The target is the acetolactate synthase 2 small subunit from Echinimonadaceae.

Target sequence: MTTSAQSTASQAGQQHTISIEAQDRPATVERLLRVIRHRGYRLCRMAVESSQEDERIALSVTVASDKSVVLLQNQLSKLVDVSSVEITSAETNPLRISA

Starting nanobody (VHH), numbered sequentially along the chain: QVQLQESGGGLVQAGGSLRLSCAASGSILSIEMVDWDRQAPGKQRELVATIFRNDKPDYADSVKGRFTISRDNAKNTVYLQMNSLKPEDTAVYYCNAEIQDRYGESDDYWGQGTQVTVSS

The predicted pose of the binder on its target:
């Protein structure tokens, strides 16, 4: 595991984890990532779990930015295939170190 | 095979209005999202407005109340109505669209930009 605490964590903004529920349609994940990148958020971690029974996906994404995560939440909620966006955690200042 | 064409830029006096168009052509199933970005000389590219497939808009704070994004699905065209223009709005405006083709493939497409110049 690499640590990059010395330069970006102190000035790049807080990390926030967002839980997203969406329909599993072509390019749903790519569209979510496009919104994140175009709005200047840095993707730090992503986990995706799909359910073939429901044609649904659940995403957990961790982003870093000095911009409001509530703004990102609002923007992601406007995507047609997205049914919910919930901010599930916030980290103040430090880069999260995890395995 | 999908193409975006921007139009509607030009020179306008402060306080005036312009309407930009971003027309998509080709083998289009749906236009999922359209952003308008702008870049002034010496500045970084800035997101101005977004319209999503469900017609919900989103705006940068610097343009709220003055700019309106809309779409005409029959023409596969997205508009940016710019009112109460200021010299600070001078920039090249770019449209960027995520478009799903008839085979289900989604991709990002960029226009070449249209110049908007607002004189005082």
């Amino acid at each position: 595991m690499t640590t990059s605490a010395q330069s970006t964590a102190s000035q790049a903004g807080q990390q926030h984890t967002i839980s997203i529920e969406a329909q599993d349609r072509p390019a749903t994940v790519e569209r979510l990532l496009r919104v994140i990148r175009h709005r200047g958020y840095r993707l730090c971690r992503m986990a995706v779990e799909s359910s073939q029974e429901d044609e649904r996906i659940a995403l957990s994404v961790t982003v870093a930015s000095d911009k409001s995560v509530v703004l990102l939440q609002n923007q992601l909620s406007k995507l047609v295939d997205v049914s919910s966006v919930e901010i599930t955690s916030a980290e103040t200042n430090p880069l999260r170190i995890s395995a | 095979q999908v193409q975006l064409q921007e139009s509607g830029g030009g020179l306008v006096q402060a306080g005036g209005s312009l309407r930009l168009s971003c027309a998509a052509s080709g083998s289009i199933l749906s236009i999922e999202m359209v952003d308008w970005d702008r870049q002034a000389p010496g500045k970084q590219r800035e997101l101005v407005a977004t319209i999503f497939r469900n017609d919900k808009p989103d705006y940068a704070d610097s343009v709220k109340g003055r700019f309106t994004i809309s779409r005409d699905n029959a023409k596969n065209t997205v508009y940016l109505q710019m009112n109460s223009l200021k010299p600070e709005d001078t920039a090249v405006y770019y449209c960027n669209a995520e478009i799903q083709d008839r085979y289900g493939e989604s991709d990002d497409y960029w226009g070449q930009g249209t110049q908007v110049t607002v004189s005082s």

All structures and binding effects here are computed, not measured.

Is the F52Y, K56S variant a stronger or weaker binder than the starting nanobody? Stronger, by prediction. The start has no dependable binding pose, but with these CDR2 changes Y52 rests against the target's K78 and L79, while S56 grazes K78. Tyrosine keeps the ring and adds a hydroxyl, and serine removes a positive charge near a target lysine. Either could help. This variant becomes the parent, the design on which further changes are made.

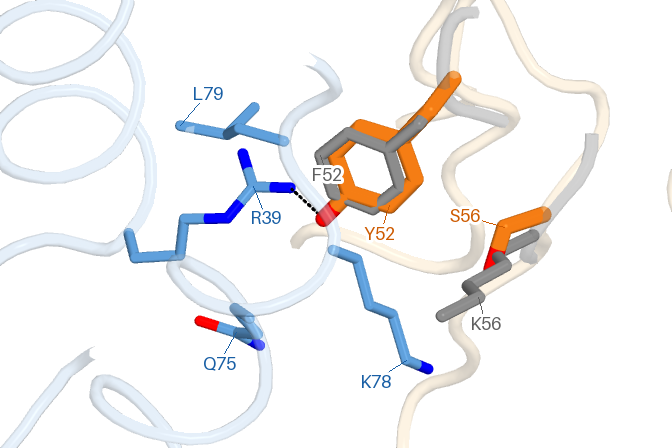
F52Y and K56S near target K78 and L79, with old side chains in gray, new ones in orange and target residues in blue. Throughout, dashed lines are the polar contacts of just the one model drawn; a bond that most other predictions lack is treated as absent in the text.

Does the E32K, Y52E variant improve binding? No, it is a large predicted regression. In the parent, E32 in CDR1 forms a salt bridge with target R31, and Y52 lies against target K78 and L79. The variant cannot be placed reliably. A lysine facing an arginine and the loss of the aromatic ring are both plausible causes.

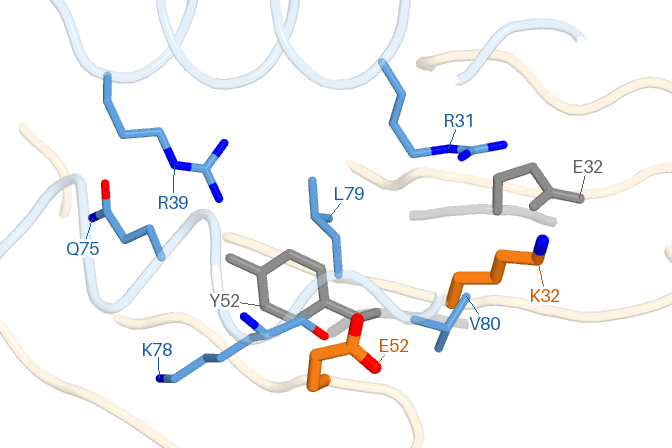
Y52E and E32K, with target R31, K78 and L79.

Is binding enhanced by Y52I with D108Y? No, it is predicted to be diminished. Isoleucine replaces the flat ring that meets target K78 and L79, while a bulky tyrosine replaces a CDR3 aspartate that pairs with target R34 and R37. No clear pose emerges, and the two effects cannot be separated.

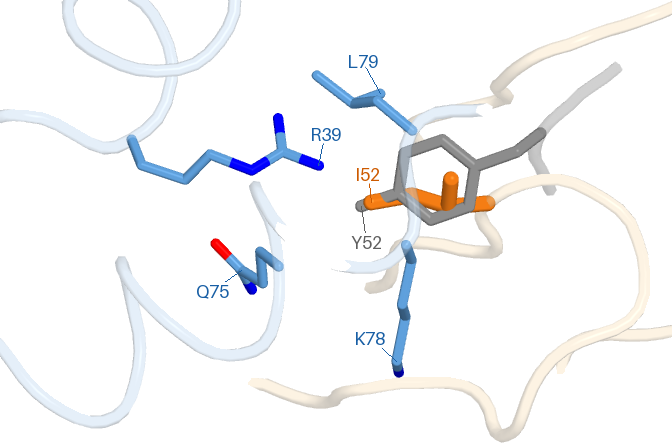
Y52I beside target K78 and L79.

Would N54I with D58S be a gain or a loss? A large predicted loss, with no trustworthy pose. Both sit in CDR2, where the parent's N54 only brushes target K78, but D58 presses against that lysine and forms a salt bridge with it. Losing this charge pair seems the likelier cause, though N54I may contribute.

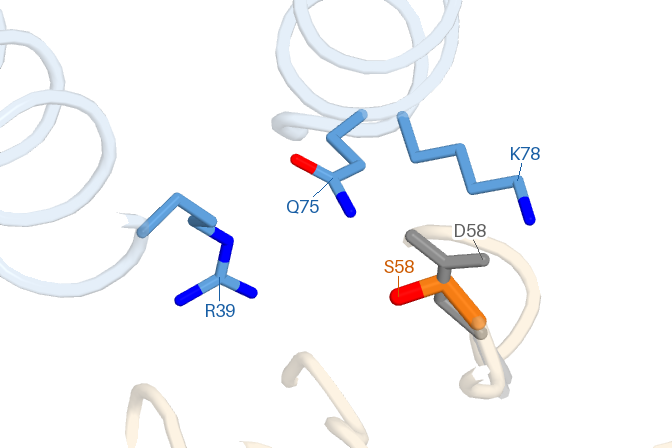
D58S laid onto the parent's pose, near target R39, Q75 and K78.

Is the E98M variant likely to gain or lose affinity? It is expected to lose affinity. E98, in CDR3, forms a salt bridge with target R31 and leans on target R34. Methionine has similar reach but no charge, and this change alone leaves the pose uncertain. That suggests these helix arginines need an acidic partner.

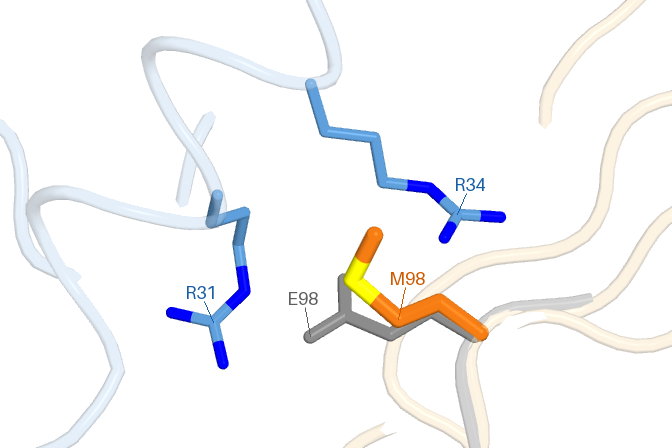
E98M laid onto the parent's pose, beside target R31 and R34.

Good or bad for binding: T50V with R53L? Very bad, the prediction says. In the parent's CDR2, T50 hydrogen-bonds to target R39 and R53 lies against target V80. The variant has no convincing pose. Valine is shaped like threonine but lacks its hydroxyl, so the missing hydrogen bond may matter, although R53L could share the blame.

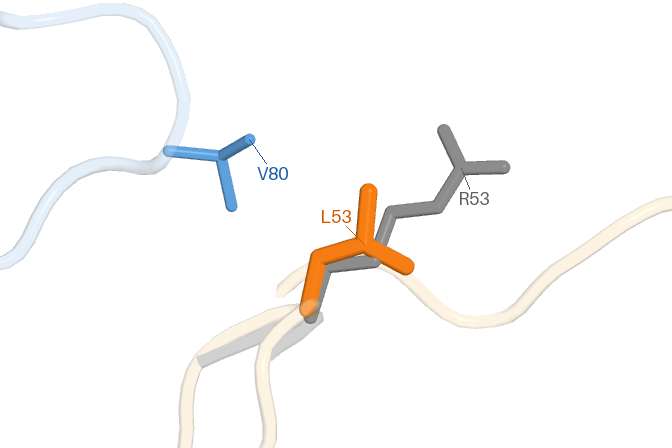
R53L laid onto the parent's pose, next to target V80.

Is the E32K, D107R variant stronger or weaker than the parent? Much weaker, as modelled, and its placement is unresolved. E32K again removes the acid paired with target R31, while D107R puts an arginine at a CDR3 position that just reaches target R34. Both turn a negative charge positive near target arginines, so repulsion is a reasonable explanation.

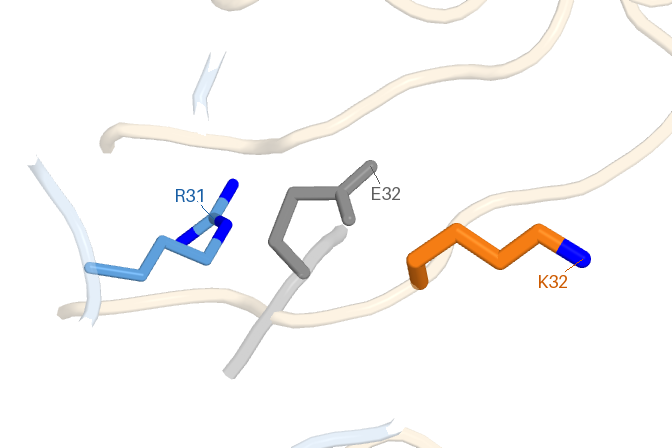
E32K beside target R31.

Does D58E represent an improvement? No, a predicted regression. Glutamate keeps the charge that D58 uses to pair with target K78 and adds just one methylene group, yet the variant has no reliable pose. Charge alone is apparently not enough here, and the shorter aspartate may hold its carboxylate at a better distance.

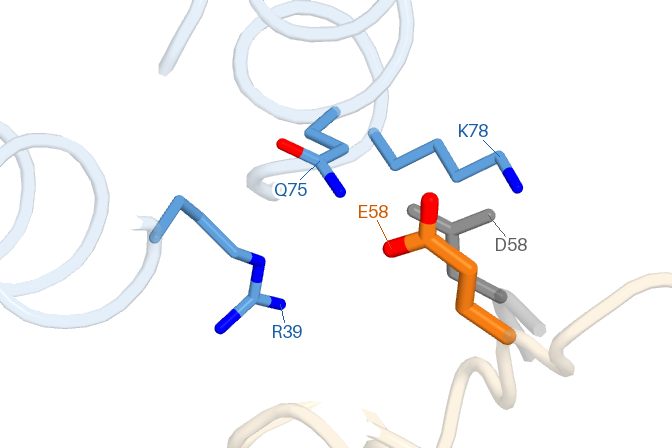
D58E with target R39, Q75 and K78.

Is binding enhanced by N96V? No, predicted binding is essentially unaltered. N96, at the base of CDR3, hydrogen-bonds to target R34 and sits against target H38. Valine still meets H38 and has a backbone hydrogen bond to R34, so the asparagine's amide looks dispensable. The parent keeps N96.

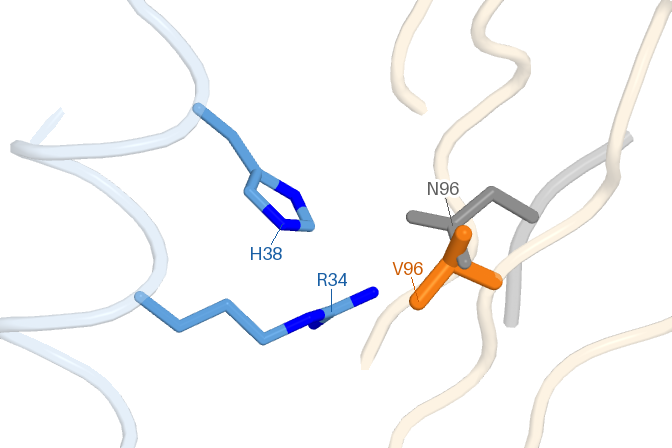
N96V with target R34 and H38.

Would D108N be a gain or a loss? A predicted gain, and the change is carried forward. D108 lies against target R34 and forms salt bridges with it and with target R37, whereas the neutral, similarly sized asparagine only skims R34. The contacts do not explain the improvement, a reminder that a modelled salt bridge is not always worth keeping.

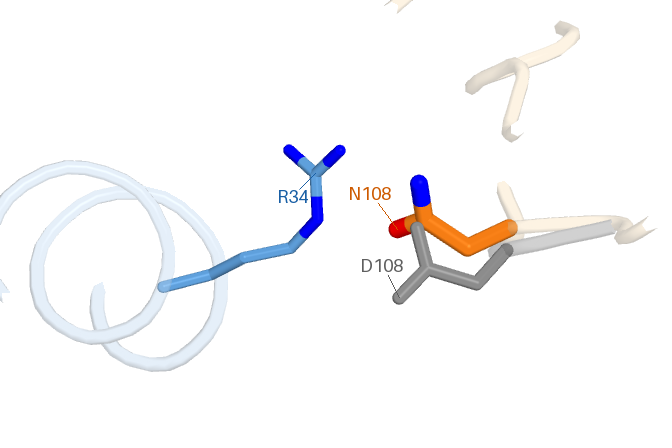
D108N near target R34, with the parent laid onto the new pose.

Is the E32D, R53F variant likely to gain or lose affinity? It is expected to gain, and it becomes the parent. In the outgoing parent, E32 touches target V80 but no longer pairs with target R31. D32 does both. F53 keeps the arginine's contact with V80, and elsewhere the binder's S106 gains a hydrogen bond to R31. A nonpolar ring plausibly suits valine better and removes positive charge near a basic surface, but neither change can be credited alone.

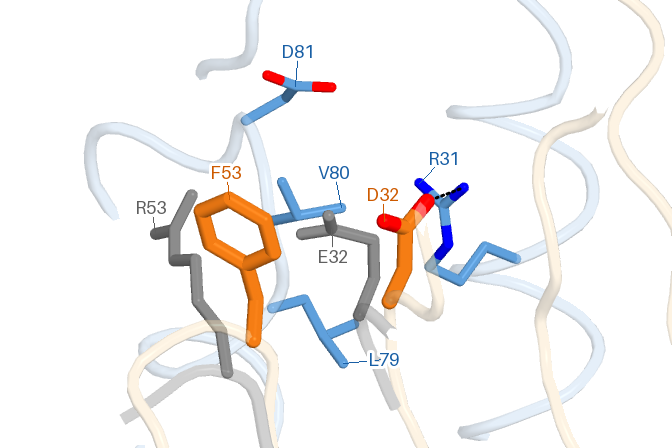
E32D and R53F with target R31, L79 and V80.

Good or bad for binding: N96Y with E98M? Bad, by a wide predicted margin. Y96 trades a hydrogen bond to target R34 for packing against target H38. M98 still touches target R31 but gives up the glutamate's salt bridges to R31 and R34. The binder's D35 and D37 also lose their hydrogen bonds to H38. Since E98M was unfavorable alone, it is the leading suspect.

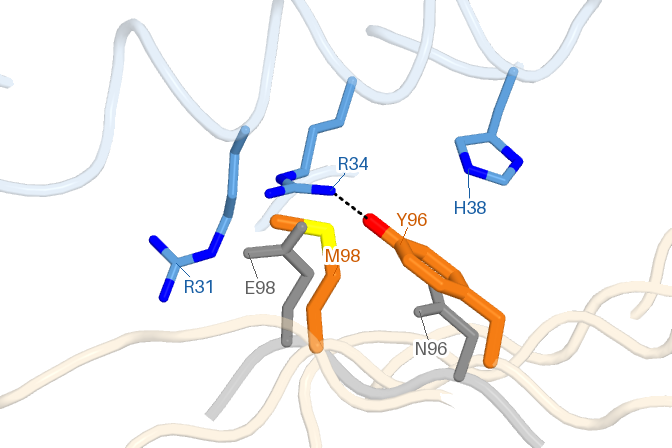
E98M and N96Y with target R31, R34 and H38.

Is the E98S variant a stronger or weaker binder than the parent? Far weaker, by prediction. Serine touches target R31 and hydrogen-bonds to it, and the binder's N108 picks up a hydrogen bond to target R34. These apparently cannot replace the glutamate's salt bridges to both arginines. With a nonpolar and a polar substitute both faring worse, the charge at position 98 looks important.

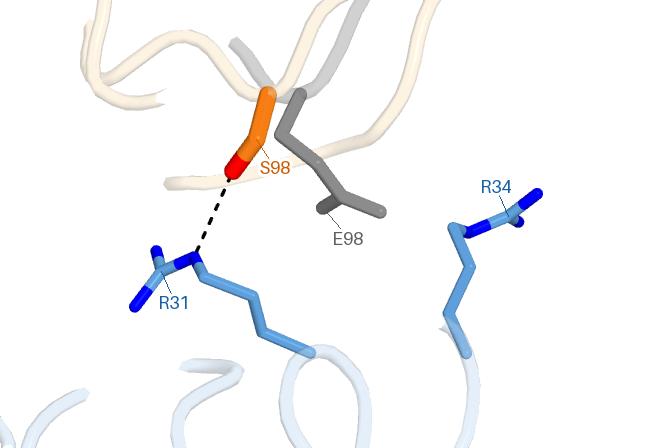
E98S beside target R31 and R34.

Does the N96Y, D101T variant improve binding? Yes, it is a predicted improvement, and both changes are kept. Y96 again exchanges the hydrogen bond to target R34 for contact with target H38, this time with E98 in place. Position 101, in CDR3, has no lasting target contact before or after.

The surrounding interface adjusts too. The binder's M33, F53 and E98 gain packing against target R39, L79 and V35, respectively. Meanwhile, binder D35 loses its salt bridge to R34 and its packing with H38, and binder D37 loses its hydrogen bond to H38. A tyrosine ring against histidine is an appealing explanation, but an indirect effect of D101T cannot be excluded.

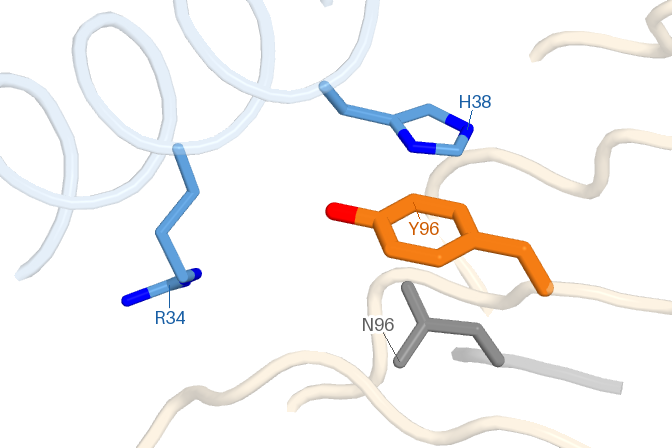
N96Y with target R34 and H38.

Is binding enhanced by P57T with S106L? No, it is predicted to be greatly diminished, and no pose is well supported. In the current parent, S106 in CDR3 hydrogen-bonds to target R34 through both backbone and side chain, while P57 in CDR2 lightly touches target K78. Leucine has no hydroxyl to offer, and replacing proline may loosen CDR2, so either change could be responsible.

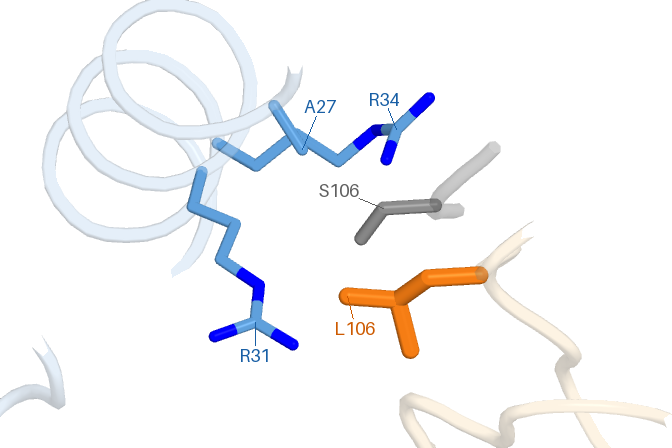
S106L near target A27, R31 and R34.

Would S30I with S106L be a gain or a loss? A large computed loss. Position 30, in CDR1, makes no consistent target contact with either side chain. L106 lies against target R31, and the serine's hydrogen bonds to target R34 are gone.

The pose also shifts. Binder D32 gains a hydrogen bond to the backbone of target V80, binder D35 pairs with R34, and binder L47 meets target H38. In exchange, the binder loses the D58 salt bridge to target K78 and the packing of M33 and F53 against target R39 and L79. That trade appears to be a poor one.

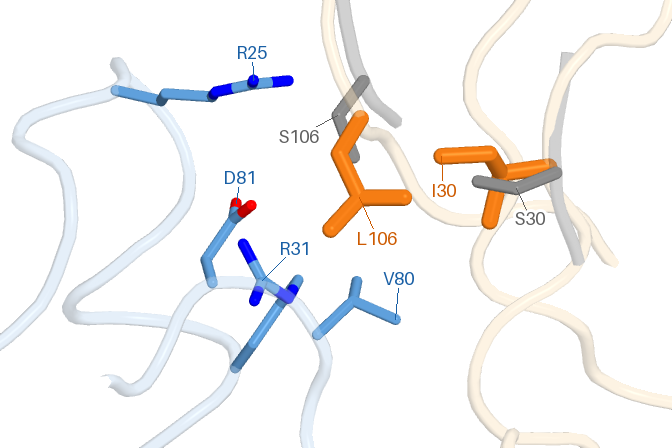
S106L and S30I near target R25, R31 and V80, with the parent laid onto the new pose.

Is the E98M, S106L variant likely to gain or lose affinity? It is expected to lose a great deal. M98 keeps only the contact with target R31, dropping the salt bridge to target R34 and the packing with R34 and V35. L106 settles against target A27 and R31 instead of hydrogen-bonding to R34. The hydrogen bond to target H38 passes from binder D35 to D37, and binder M33 and F53 again part from target R39 and L79. Both changes take polar partners away from R34, which nonpolar contact seems unable to make up for.

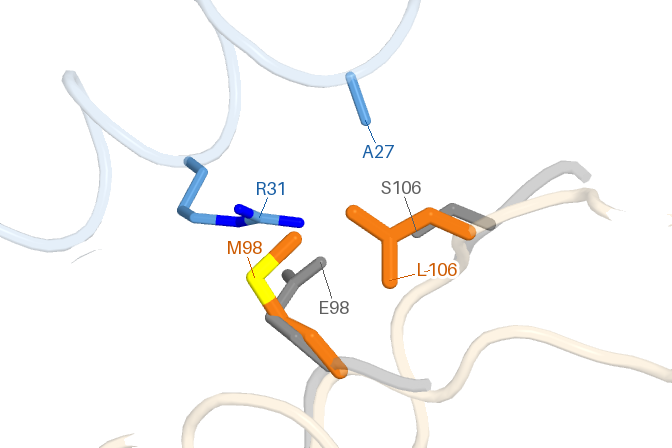
S106L and E98M near target A27 and R31, with the parent laid onto the new pose.

The best design overall is the N96Y, D101T variant, which also inherits E32D, F52Y, R53F, K56S and D108N. It is predicted to bind far better than the start, with moderate confidence in the modelled interface.

Final sequence: QVQLQESGGGLVQAGGSLRLSCAASGSILSIDMVDWDRQAPGKQRELVATIYFNDSPDYADSVKGRFTISRDNAKNTVYLQMNSLKPEDTAVYYCYAEIQTRYGESDNYWGQGTQVTVSS

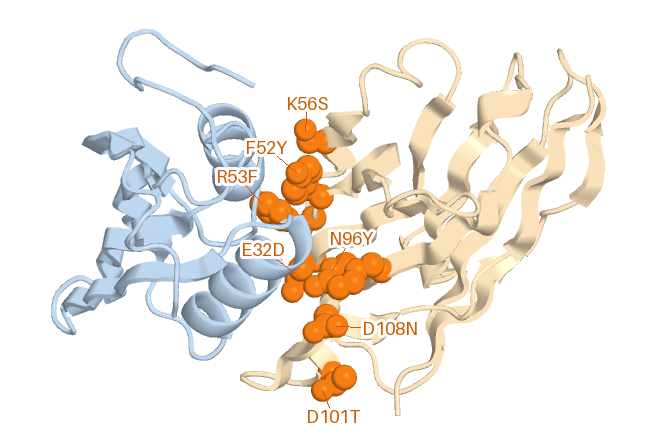
The final complex, with the target in pale blue, the binder in pale orange and side chains that differ from the start as orange spheres.

So what does this target want from a binder? The predictions favor well-placed acids facing its basic residues: binder D32 at target R31, D35 at R39, D58 at K78 and E98 at R34. The evidence is most direct at position 98, where glutamate beats methionine and serine, and at 58, where aspartate beats glutamate. They also favor a small hydrogen-bonding residue at 106 facing R34, although serine is only ever replaced alongside another change. More acid is not always better, since neutral asparagine is preferred at 108.

Around these polar contacts, the favored design uses aromatic and nonpolar packing. Binder Y52 and F53 cover the target loop from K78 to V80, Y96 and framework W110 meet target H38, M33 lies against target V35, R39 and L79, and Y103 reaches target P26.

The predictions argue against removing the charge at binder position 98 or lengthening the acid at 58. Paired changes also caution against positive charge at 32 or 107, losing the ring at 52 or the hydroxyl at 50, and placing leucine at 106.